Mutating a nanobody against a Streptomyces helix-turn-helix protein

The target is a helix-turn-helix domain-containing protein from Streptomyces.

Target sequence: MSTRTYRLEDPGLLRRLMQRTGDGRAVSIRGLAEATGVHHSTIGHLLTGQQETASEDLAQAIADRVGVDLAILWIQDGRTARSLRRLVMTA

Starting nanobody, numbered sequentially: EVQLVESGGGLVQAGGSLRLSCVASGITISSLFMAWYRQPPGNERDWVATIFGEILEYADSVKGRFTVSRDNAKNTLYLQMNSLEPEDTATYYCWDNLDDIWGQGTLVTVSS

Predicted starting complex, target first:
Amino acid sequence: MSTRTYRLEDPGLLRRLMQRTGDGRAVSIRGLAEATGVHHSTIGHLLTGQQETASEDLAQAIADRVGVDLAILWIQDGRTARSLRRLVMTA
Amino acid sequence: EVQLVESGGGLVQAGGSLRLSCVASGITISSLFMAWYRQPPGNERDWVATIFGEILEYADSVKGRFTVSRDNAKNTLYLQMNSLEPEDTATYYCWDNLDDIWGQGTLVTVSS
């Protein structure tokens, strides 16, 4: 019903992923912004921690561009990953 | 126009030290996400160090030997390289992550 947001728990991990590539090429802030469809200031604020959350679409696009599963970088806001499946099972 | 110009490279003996400079024009570097990379001869460009505000990060191979800093009055990024080894031989580049701008590079050769 409501659009979910995701929390970037470790901006340092995102910075390290942007700096490492298999071919030695980095992903710049502007490059990530272009690939994800947002203004580069949004990426900068995520990297500094000034912005702690992102929409589902942005969180997924960032994860895709740096080549990891969503859950490596992001936790769904308002829940912890450890609780989701157990609650559904016990109803 | 944003430009980055590296300097300070040269020939140095193993165990020696060099300080590289990256002078920026067209931007103010005081709060930028900047990094040093190096490209050893015949190899790909490798990450060396990052400065982003007060955050400093180093590749494992250079921790304890290299220090990145900046001088805001001179709009210049530095890489202090100590205890140099022949494996540090490379062309060193500074990178403005925000604008995806690279300098031309400065060659460091470390002889044994």

Every structure and outcome here is a computed prediction, not a laboratory measurement.

Trial 1. Do the binder mutations T28→S and L98→Y make the complex less stable?

Prediction: No, stability is about the same. Binder position 28, in CDR1, has no lasting target contact in either form. In CDR3, tyrosine keeps leucine's contacts with target I29 and H40 and adds a hydrogen bond to H40, yet the pair brings no net gain. The starting design remains the incumbent, the best so far and the basis for the next trial.

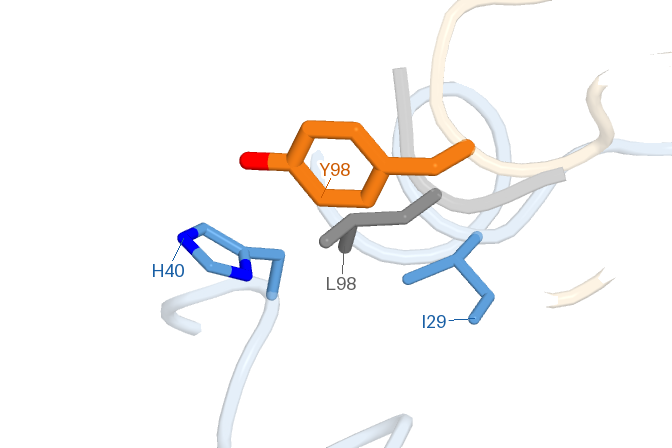
L98→Y beside target I29 and H40, with the old side chain gray, the new one orange and target residues blue. Only one of the repeated predictions is pictured each time, with dashes for its possible hydrogen bonds; the discussion ignores those that don't recur across predictions.

Trial 2. How do W95→S and D100→S alter the interaction with the target?

Prediction: They diminish it. In the incumbent's CDR3, W95 lies across a target loop at A26, V27 and S28, and D100 also meets S28. The variant cannot be placed reliably on the target, so its contacts are unknown. Two small serines plausibly leave too little surface against that loop.

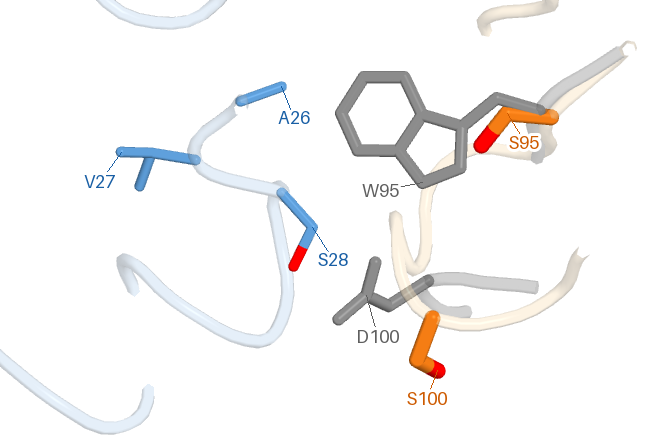
W95→S and D100→S laid onto the earlier design's pose, with target A26, V27 and S28.

Trial 3. Is a variant with E57→Y and N97→L worth synthesizing for tighter binding?

Prediction: No, it probably binds worse. The binder's E57, in CDR2, forms a salt bridge with target R15, while N97 in CDR3 touches target S28 and hydrogen-bonds to the backbone of I29. The new side chains offer neither glutamate's charge nor asparagine's amide. Either loss could matter, but the modelled complex is too uncertain to tell.

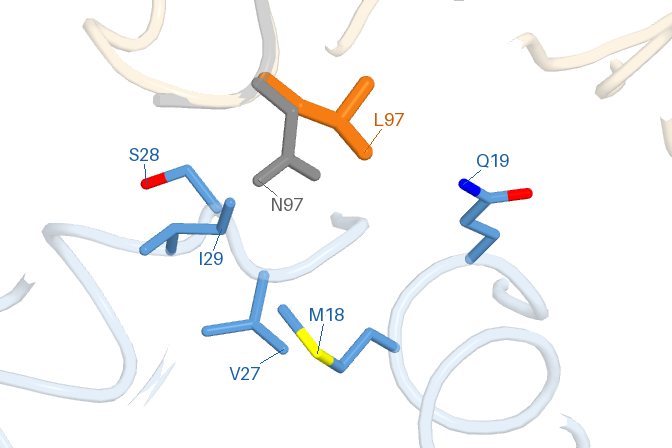
N97→L with target M18, Q19, V27, S28 and I29.

Trial 4. Is F52→I a help, a hindrance or neither for binding?

Prediction: Neither, really. This CDR2 phenylalanine rests against target R15, L47 and T48, and isoleucine gives up R15. Binder E57 now leans on R15 and binder I55 reaches T48, which may compensate, although binder N97 loses its backbone-to-backbone hydrogen bond with target I29. The incumbent keeps F52.

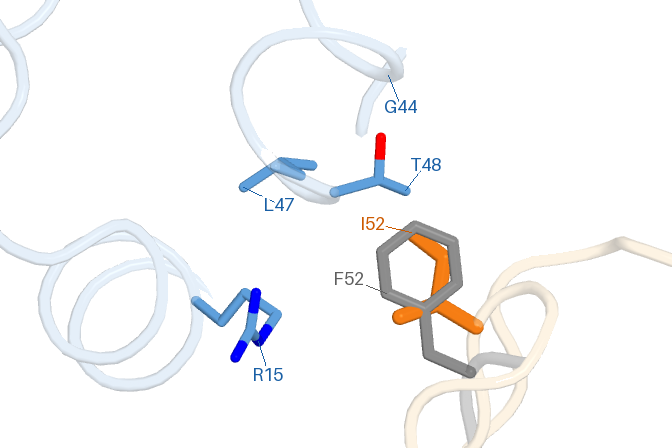
F52→I with target R15, G44, L47 and T48.

Trial 5. What do E57→Y and D99→Y do to the binder's affinity?

Prediction: They lower it. In the incumbent, E57 pairs with target R15, and D99 in CDR3 pairs with target R30. No dependable binding geometry emerges for the variant. Neutral tyrosines cannot form these salt bridges, a likely reason for the decline, though the two mutations cannot be judged separately.

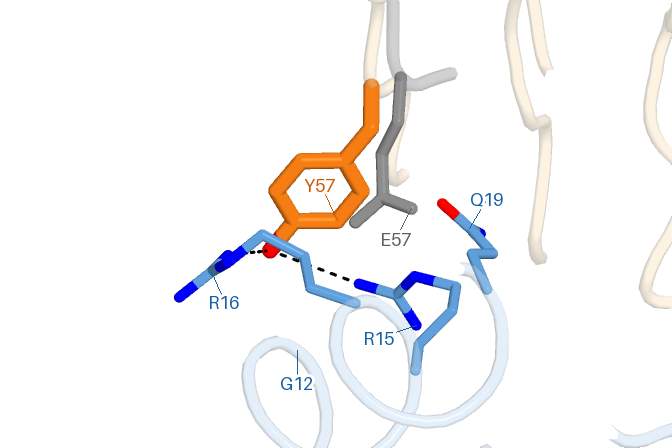
E57→Y with target G12, R15, R16 and Q19.

Trial 6. If I55→R and L98→I were the only differences from the incumbent, would binding stay the same?

Prediction: Yes, roughly. In CDR2, I55 only grazes target R15, and arginine puts a like charge beside it. At binder position 98, isoleucine trades contact with target I29 and H40 for a backbone hydrogen bond to R30. Binder framework residue Y37 also reaches target T21. Gains and losses may cancel, and neither mutation is kept.

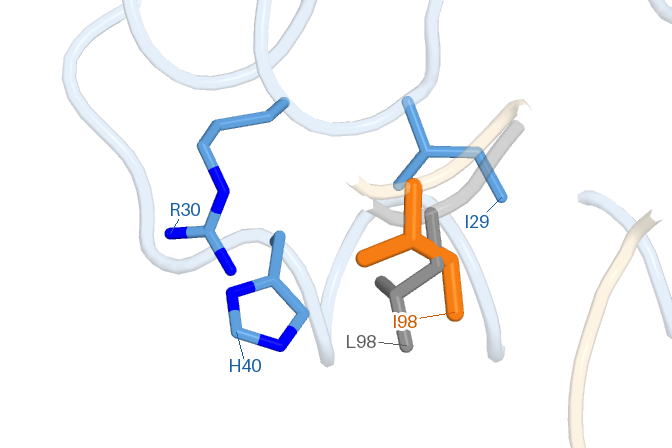
L98→I with target I29, R30 and H40.

Trial 7. Do F33→W and N97→G make the association less stable?

Prediction: No, it becomes far more stable. In CDR1, tryptophan keeps phenylalanine's contacts with target R15, Q19, I29 and L47. Its larger ring system, which carries an NH donor, also reaches M18 and hydrogen-bonds to Q19. Glycine gives up asparagine's side-chain contacts but preserves the backbone hydrogen bond with target I29, and binder L98 now touches target R30.

Better filling at one position and less crowding at the other may both contribute. The new incumbent carries both mutations.

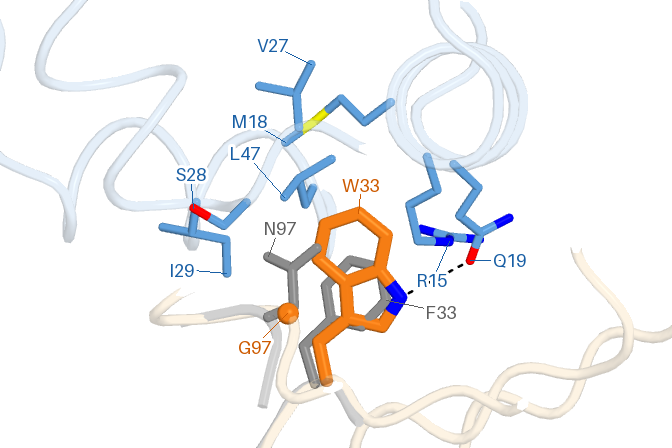
F33→W and N97→G with target R15, M18, Q19, S28, I29 and L47.

Trial 8. How does G97→I alter the interaction?

Prediction: It diminishes it greatly. Isoleucine retains the backbone bond to target I29 and even adds packing there. However, binder W33 loses target R15, M18 and its hydrogen bond to Q19. It gains target G44, and binder W47 gains target R16, evidently without making up the difference. A branched side chain at 97 seems to disturb how the whole binder sits.

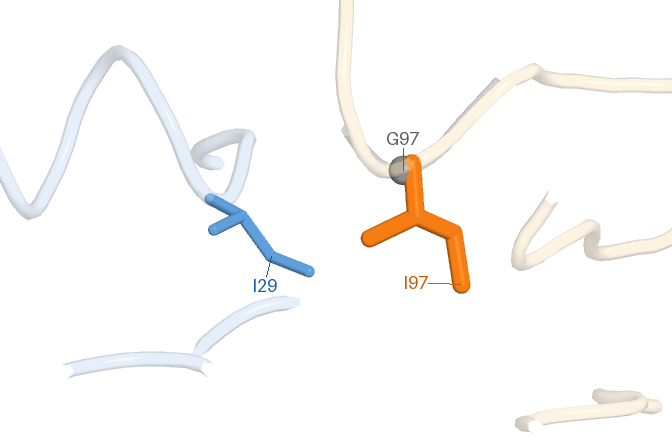
G97→I beside target I29.

Trial 9. Is L98→Y, on the current incumbent, worth synthesizing for tighter binding?

Prediction: Yes, likely worth it. Leucine lies against target I29 and R30. Tyrosine lies against I29 and H40, hydrogen-bonds to the histidine and keeps the backbone bond with R30. Elsewhere, binder L32, Y37 and E57 gain contact with target T48, A26 and R16 respectively, while binder W33 and I55 draw away from target L47 and R15.

Y98 joins the incumbent. The same mutation brought no gain alongside T28→S in trial 1, so its value may depend on having W33, G97 or both.

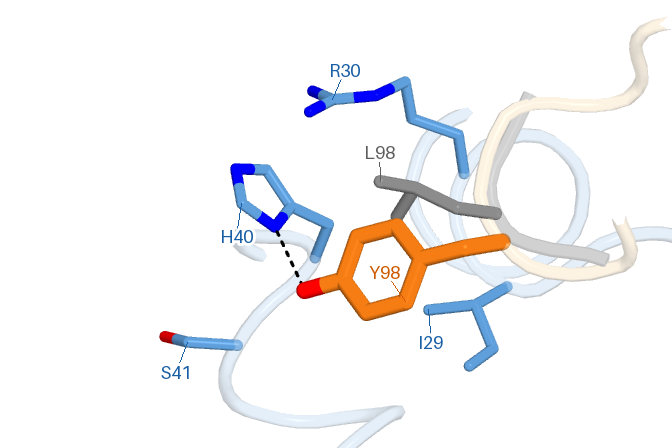
L98→Y with target I29, R30, H40 and S41.

Trial 10. What is the verdict on W33→V with F52→Y: help, hindrance or neither?

Prediction: A major hindrance. Tryptophan spans target R15, M18, Q19 and I29, whereas valine scarcely reaches I29. Tyrosine at binder position 52 keeps target R15 but loses L47, and binder L32 parts from target T48. The space left by the small valine is a plausible cause, though tyrosine may share the blame.

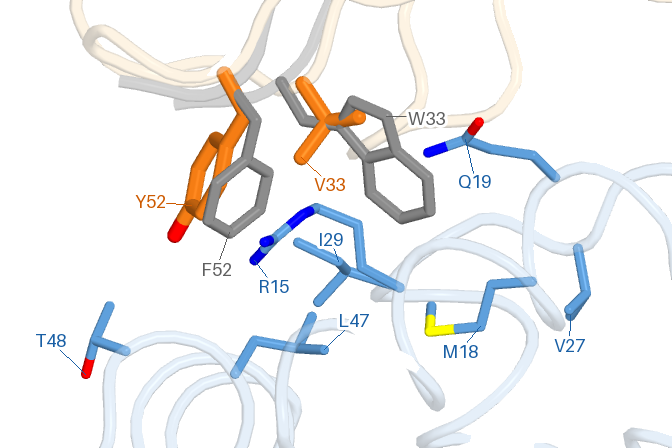
W33→V and F52→Y with target R15, M18, Q19, I29, L47 and T48.

Trial 11. What do T50→E and Y98→R do to affinity?

Prediction: They lower it sharply. In CDR2, glutamate exchanges threonine's hydrogen bond to target Q19 for packing against Q19 and R15 and a salt bridge with R15. Arginine keeps the backbone bond to target R30 but abandons I29 and H40, and brings its positive charge close to that of R30. Repulsion and lost contacts apparently outweigh the new salt bridge.

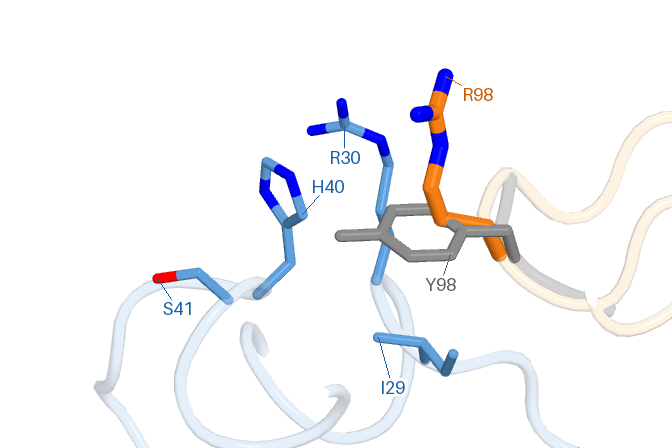
Y98→R with target I29, R30, H40 and S41.

Trial 12. If G97→N and Y98→L were the only changes to the incumbent, would binding remain the same?

Prediction: No, it would fall steeply. Both mutations restore starting residues. Asparagine adds packing on target S28 and I29 and hydrogen bonds to the backbone of V27 and I29. Leucine forfeits the hydrogen bond to target H40, and binder E57 loses its salt bridge with target R16. The drop looks larger than simply undoing trial 9, suggesting that glycine matters despite its sparse contacts.

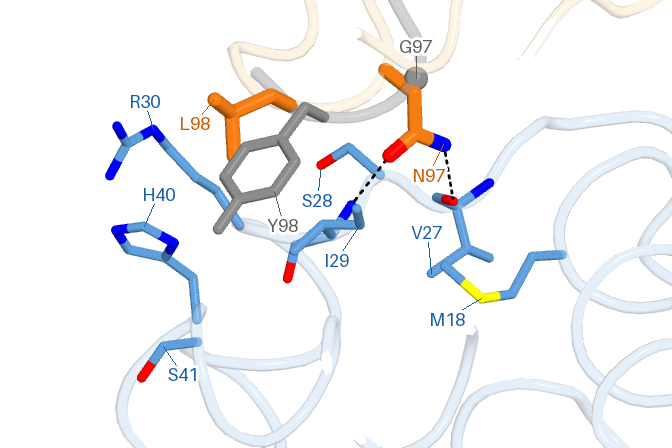
G97→N and Y98→L with target V27, S28, I29, R30 and H40.

Trial 13. Do W33→F and F52→L make the complex less stable?

Prediction: Yes, much less stable. Phenylalanine touches target R15, I29 and L47 but misses M18 and Q19. Leucine keeps target L47 and swaps R15 for T48. Binder L32, Y37 and E57 also lose the contacts gained in trial 9. This fits a preference for tryptophan at 33, but position 52 again changes with it.

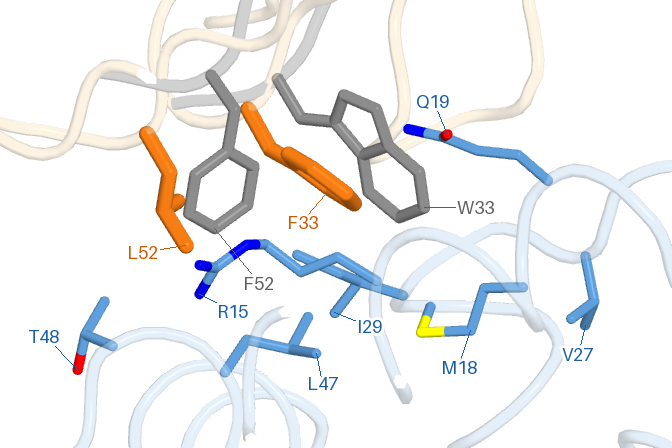
W33→F and F52→L with target R15, M18, Q19, I29, L47 and T48.

Trial 14. How does D100→N change the interaction?

Prediction: It weakens it greatly. Aspartate sits against target S28, while the similarly sized asparagine only brushes A26 and S28. Binder L32, Y37 and E57 lose packing, as W33 and I55 regain target L47 and R15. The negative charge may matter on this arginine-rich surface, but D100 shows no salt bridge, and the contacts do not fully explain so large an effect.

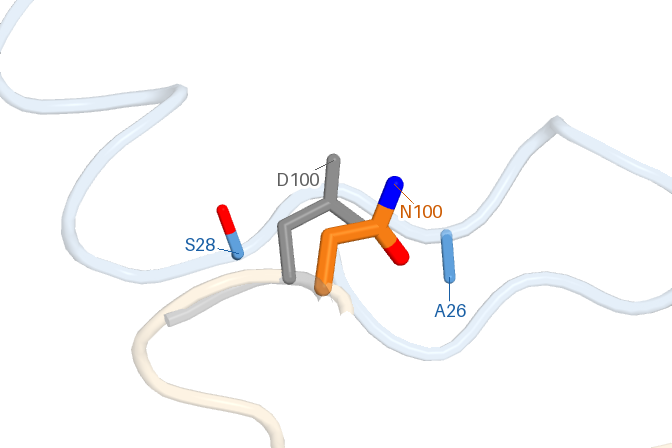
D100→N with target A26 and S28.

Trial 15. Is a variant with F52→L and E57→D worth making for tighter binding?

Prediction: No, it probably binds worse. Leucine again trades target R15 for T48. Glutamate forms salt bridges with both target R15 and R16, but the shorter aspartate reaches only R16. Among other shifts, binder D100 slips off target S28. A looser hold on R15 could explain the result, and both mutations contribute to that.

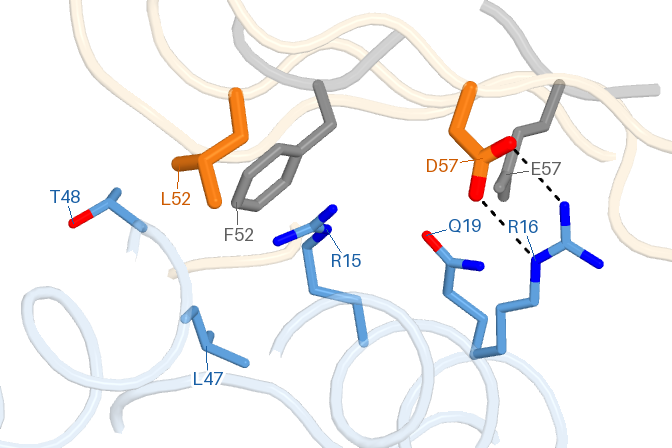
F52→L and E57→D with target R15, R16, L47 and T48.

Trial 16. Are G53→L and I55→T a help, a hindrance or neither?

Prediction: A help. Glycine at this CDR2 position has no persistent target contact, whereas leucine reaches target T48. Binder position 55 only skims target R15, before and after. Added nonpolar contact with the threonine is the more visible explanation, though leucine is not tested alone. Both mutations pass into the incumbent.

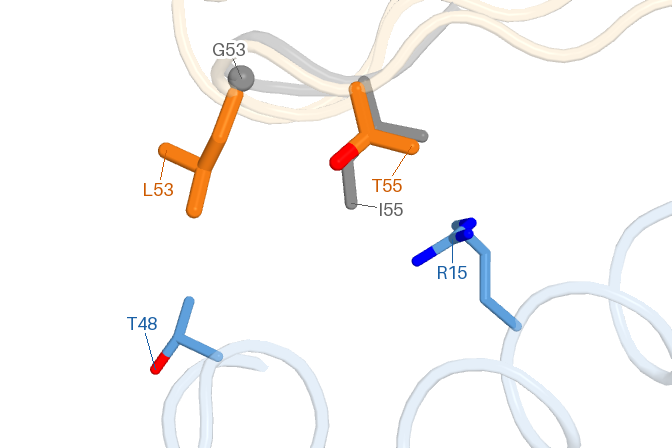
G53→L and I55→T with target R15 and T48.

Trial 17. What do L32→F and T55→I do to affinity?

Prediction: Nothing meaningful. In CDR1, phenylalanine keeps leucine's contact with target I29 and adds T48, while binder position 55 stays at the fringe of target R15. Binder W33 gains a hydrogen bond to target Q19, and binder W47 meets target R20. The extra contacts bring no computed benefit, and the incumbent stands.

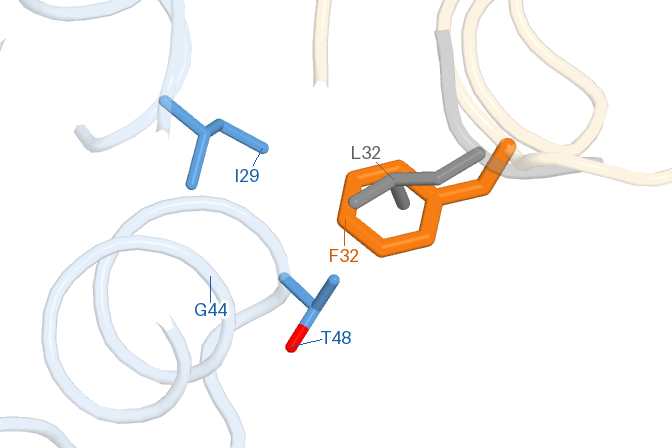
L32→F with target I29, G44 and T48.

Trial 18. If F52→W were the only difference from the incumbent, would binding remain the same?

Prediction: No, it would decrease. Both rings touch target R15, L47 and T48, and binder W33 even gains a hydrogen bond to target Q19. The contacts do not explain the loss. Perhaps tryptophan is too bulky for a site that earlier tolerated isoleucine.

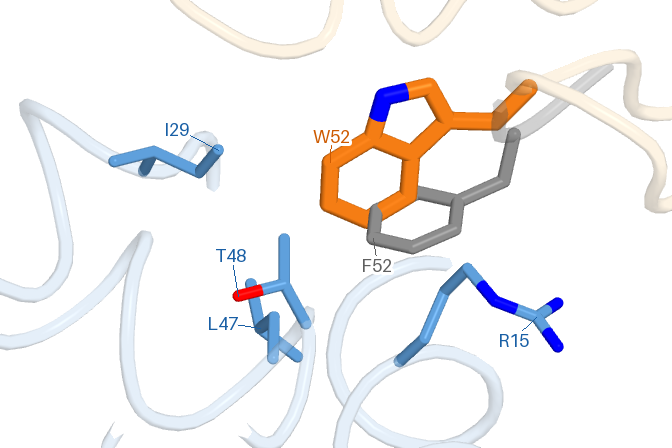
F52→W with target R15, I29, L47 and T48.

Trial 19. Do Y98→H and D100→L make the association less stable?

Prediction: Yes, far less stable. The incumbent's Y98 engages target I29, R30 and H40, and its D100 meets target S28. The variant's placement is too uncertain to say what replaces these contacts. Leucine removes the same charge as in trial 14, and histidine may lack tyrosine's reach.

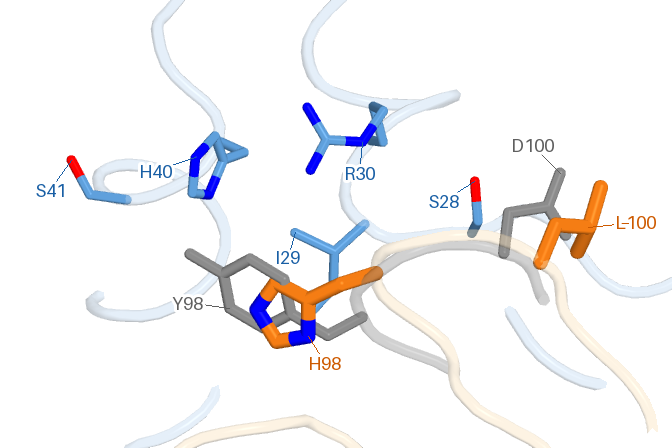
Y98→H and D100→L with target S28, I29, R30 and H40.

The best design overall comes from trial 16 and carries F33→W, G53→L, I55→T, N97→G and L98→Y. It is predicted to bind far better than the starting nanobody, with a confidently modelled interface.

Final sequence: EVQLVESGGGLVQAGGSLRLSCVASGITISSLWMAWYRQPPGNERDWVATIFLETLEYADSVKGRFTVSRDNAKNTLYLQMNSLEPEDTATYYCWDGYDDIWGQGTLVTVSS

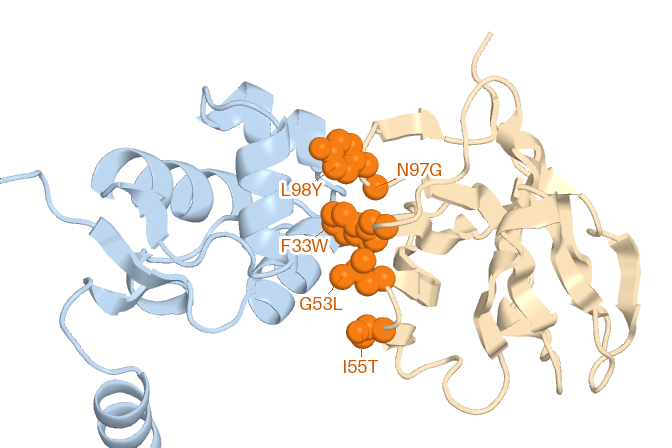
The final complex, with the target pale blue, the binder pale orange and side chains that differ from the start as orange spheres.

For this target, the predictions favor large aromatic side chains supported by acidic ones. They prefer tryptophan at binder position 33, spanning target R15, M18, Q19 and I29, and tyrosine at 98, against target I29 and H40. Glycine suits position 97, where the backbone alone bonds to target I29. Binder W95 covers the target loop from A26 to S28, while the medium-sized hydrophobic residues F52 and L53 cover the helical patch at target L47 and T48. Binder Y37 and T50 hydrogen-bond to target Q19.

The favored design also meets the target's arginines with acids: binder E57 pairs with R15 and R16, D46 with R20, and D99 with R30. Aspartate is preferred at binder position 100, where even asparagine is costly.

The predictions argue against a bulky branched residue at 97 and against tryptophan at 52. Less directly, since the evidence comes from paired mutations, they discourage shrinking W33 or W95, removing the acids at 57 and 99, and placing a positive charge beside target R30.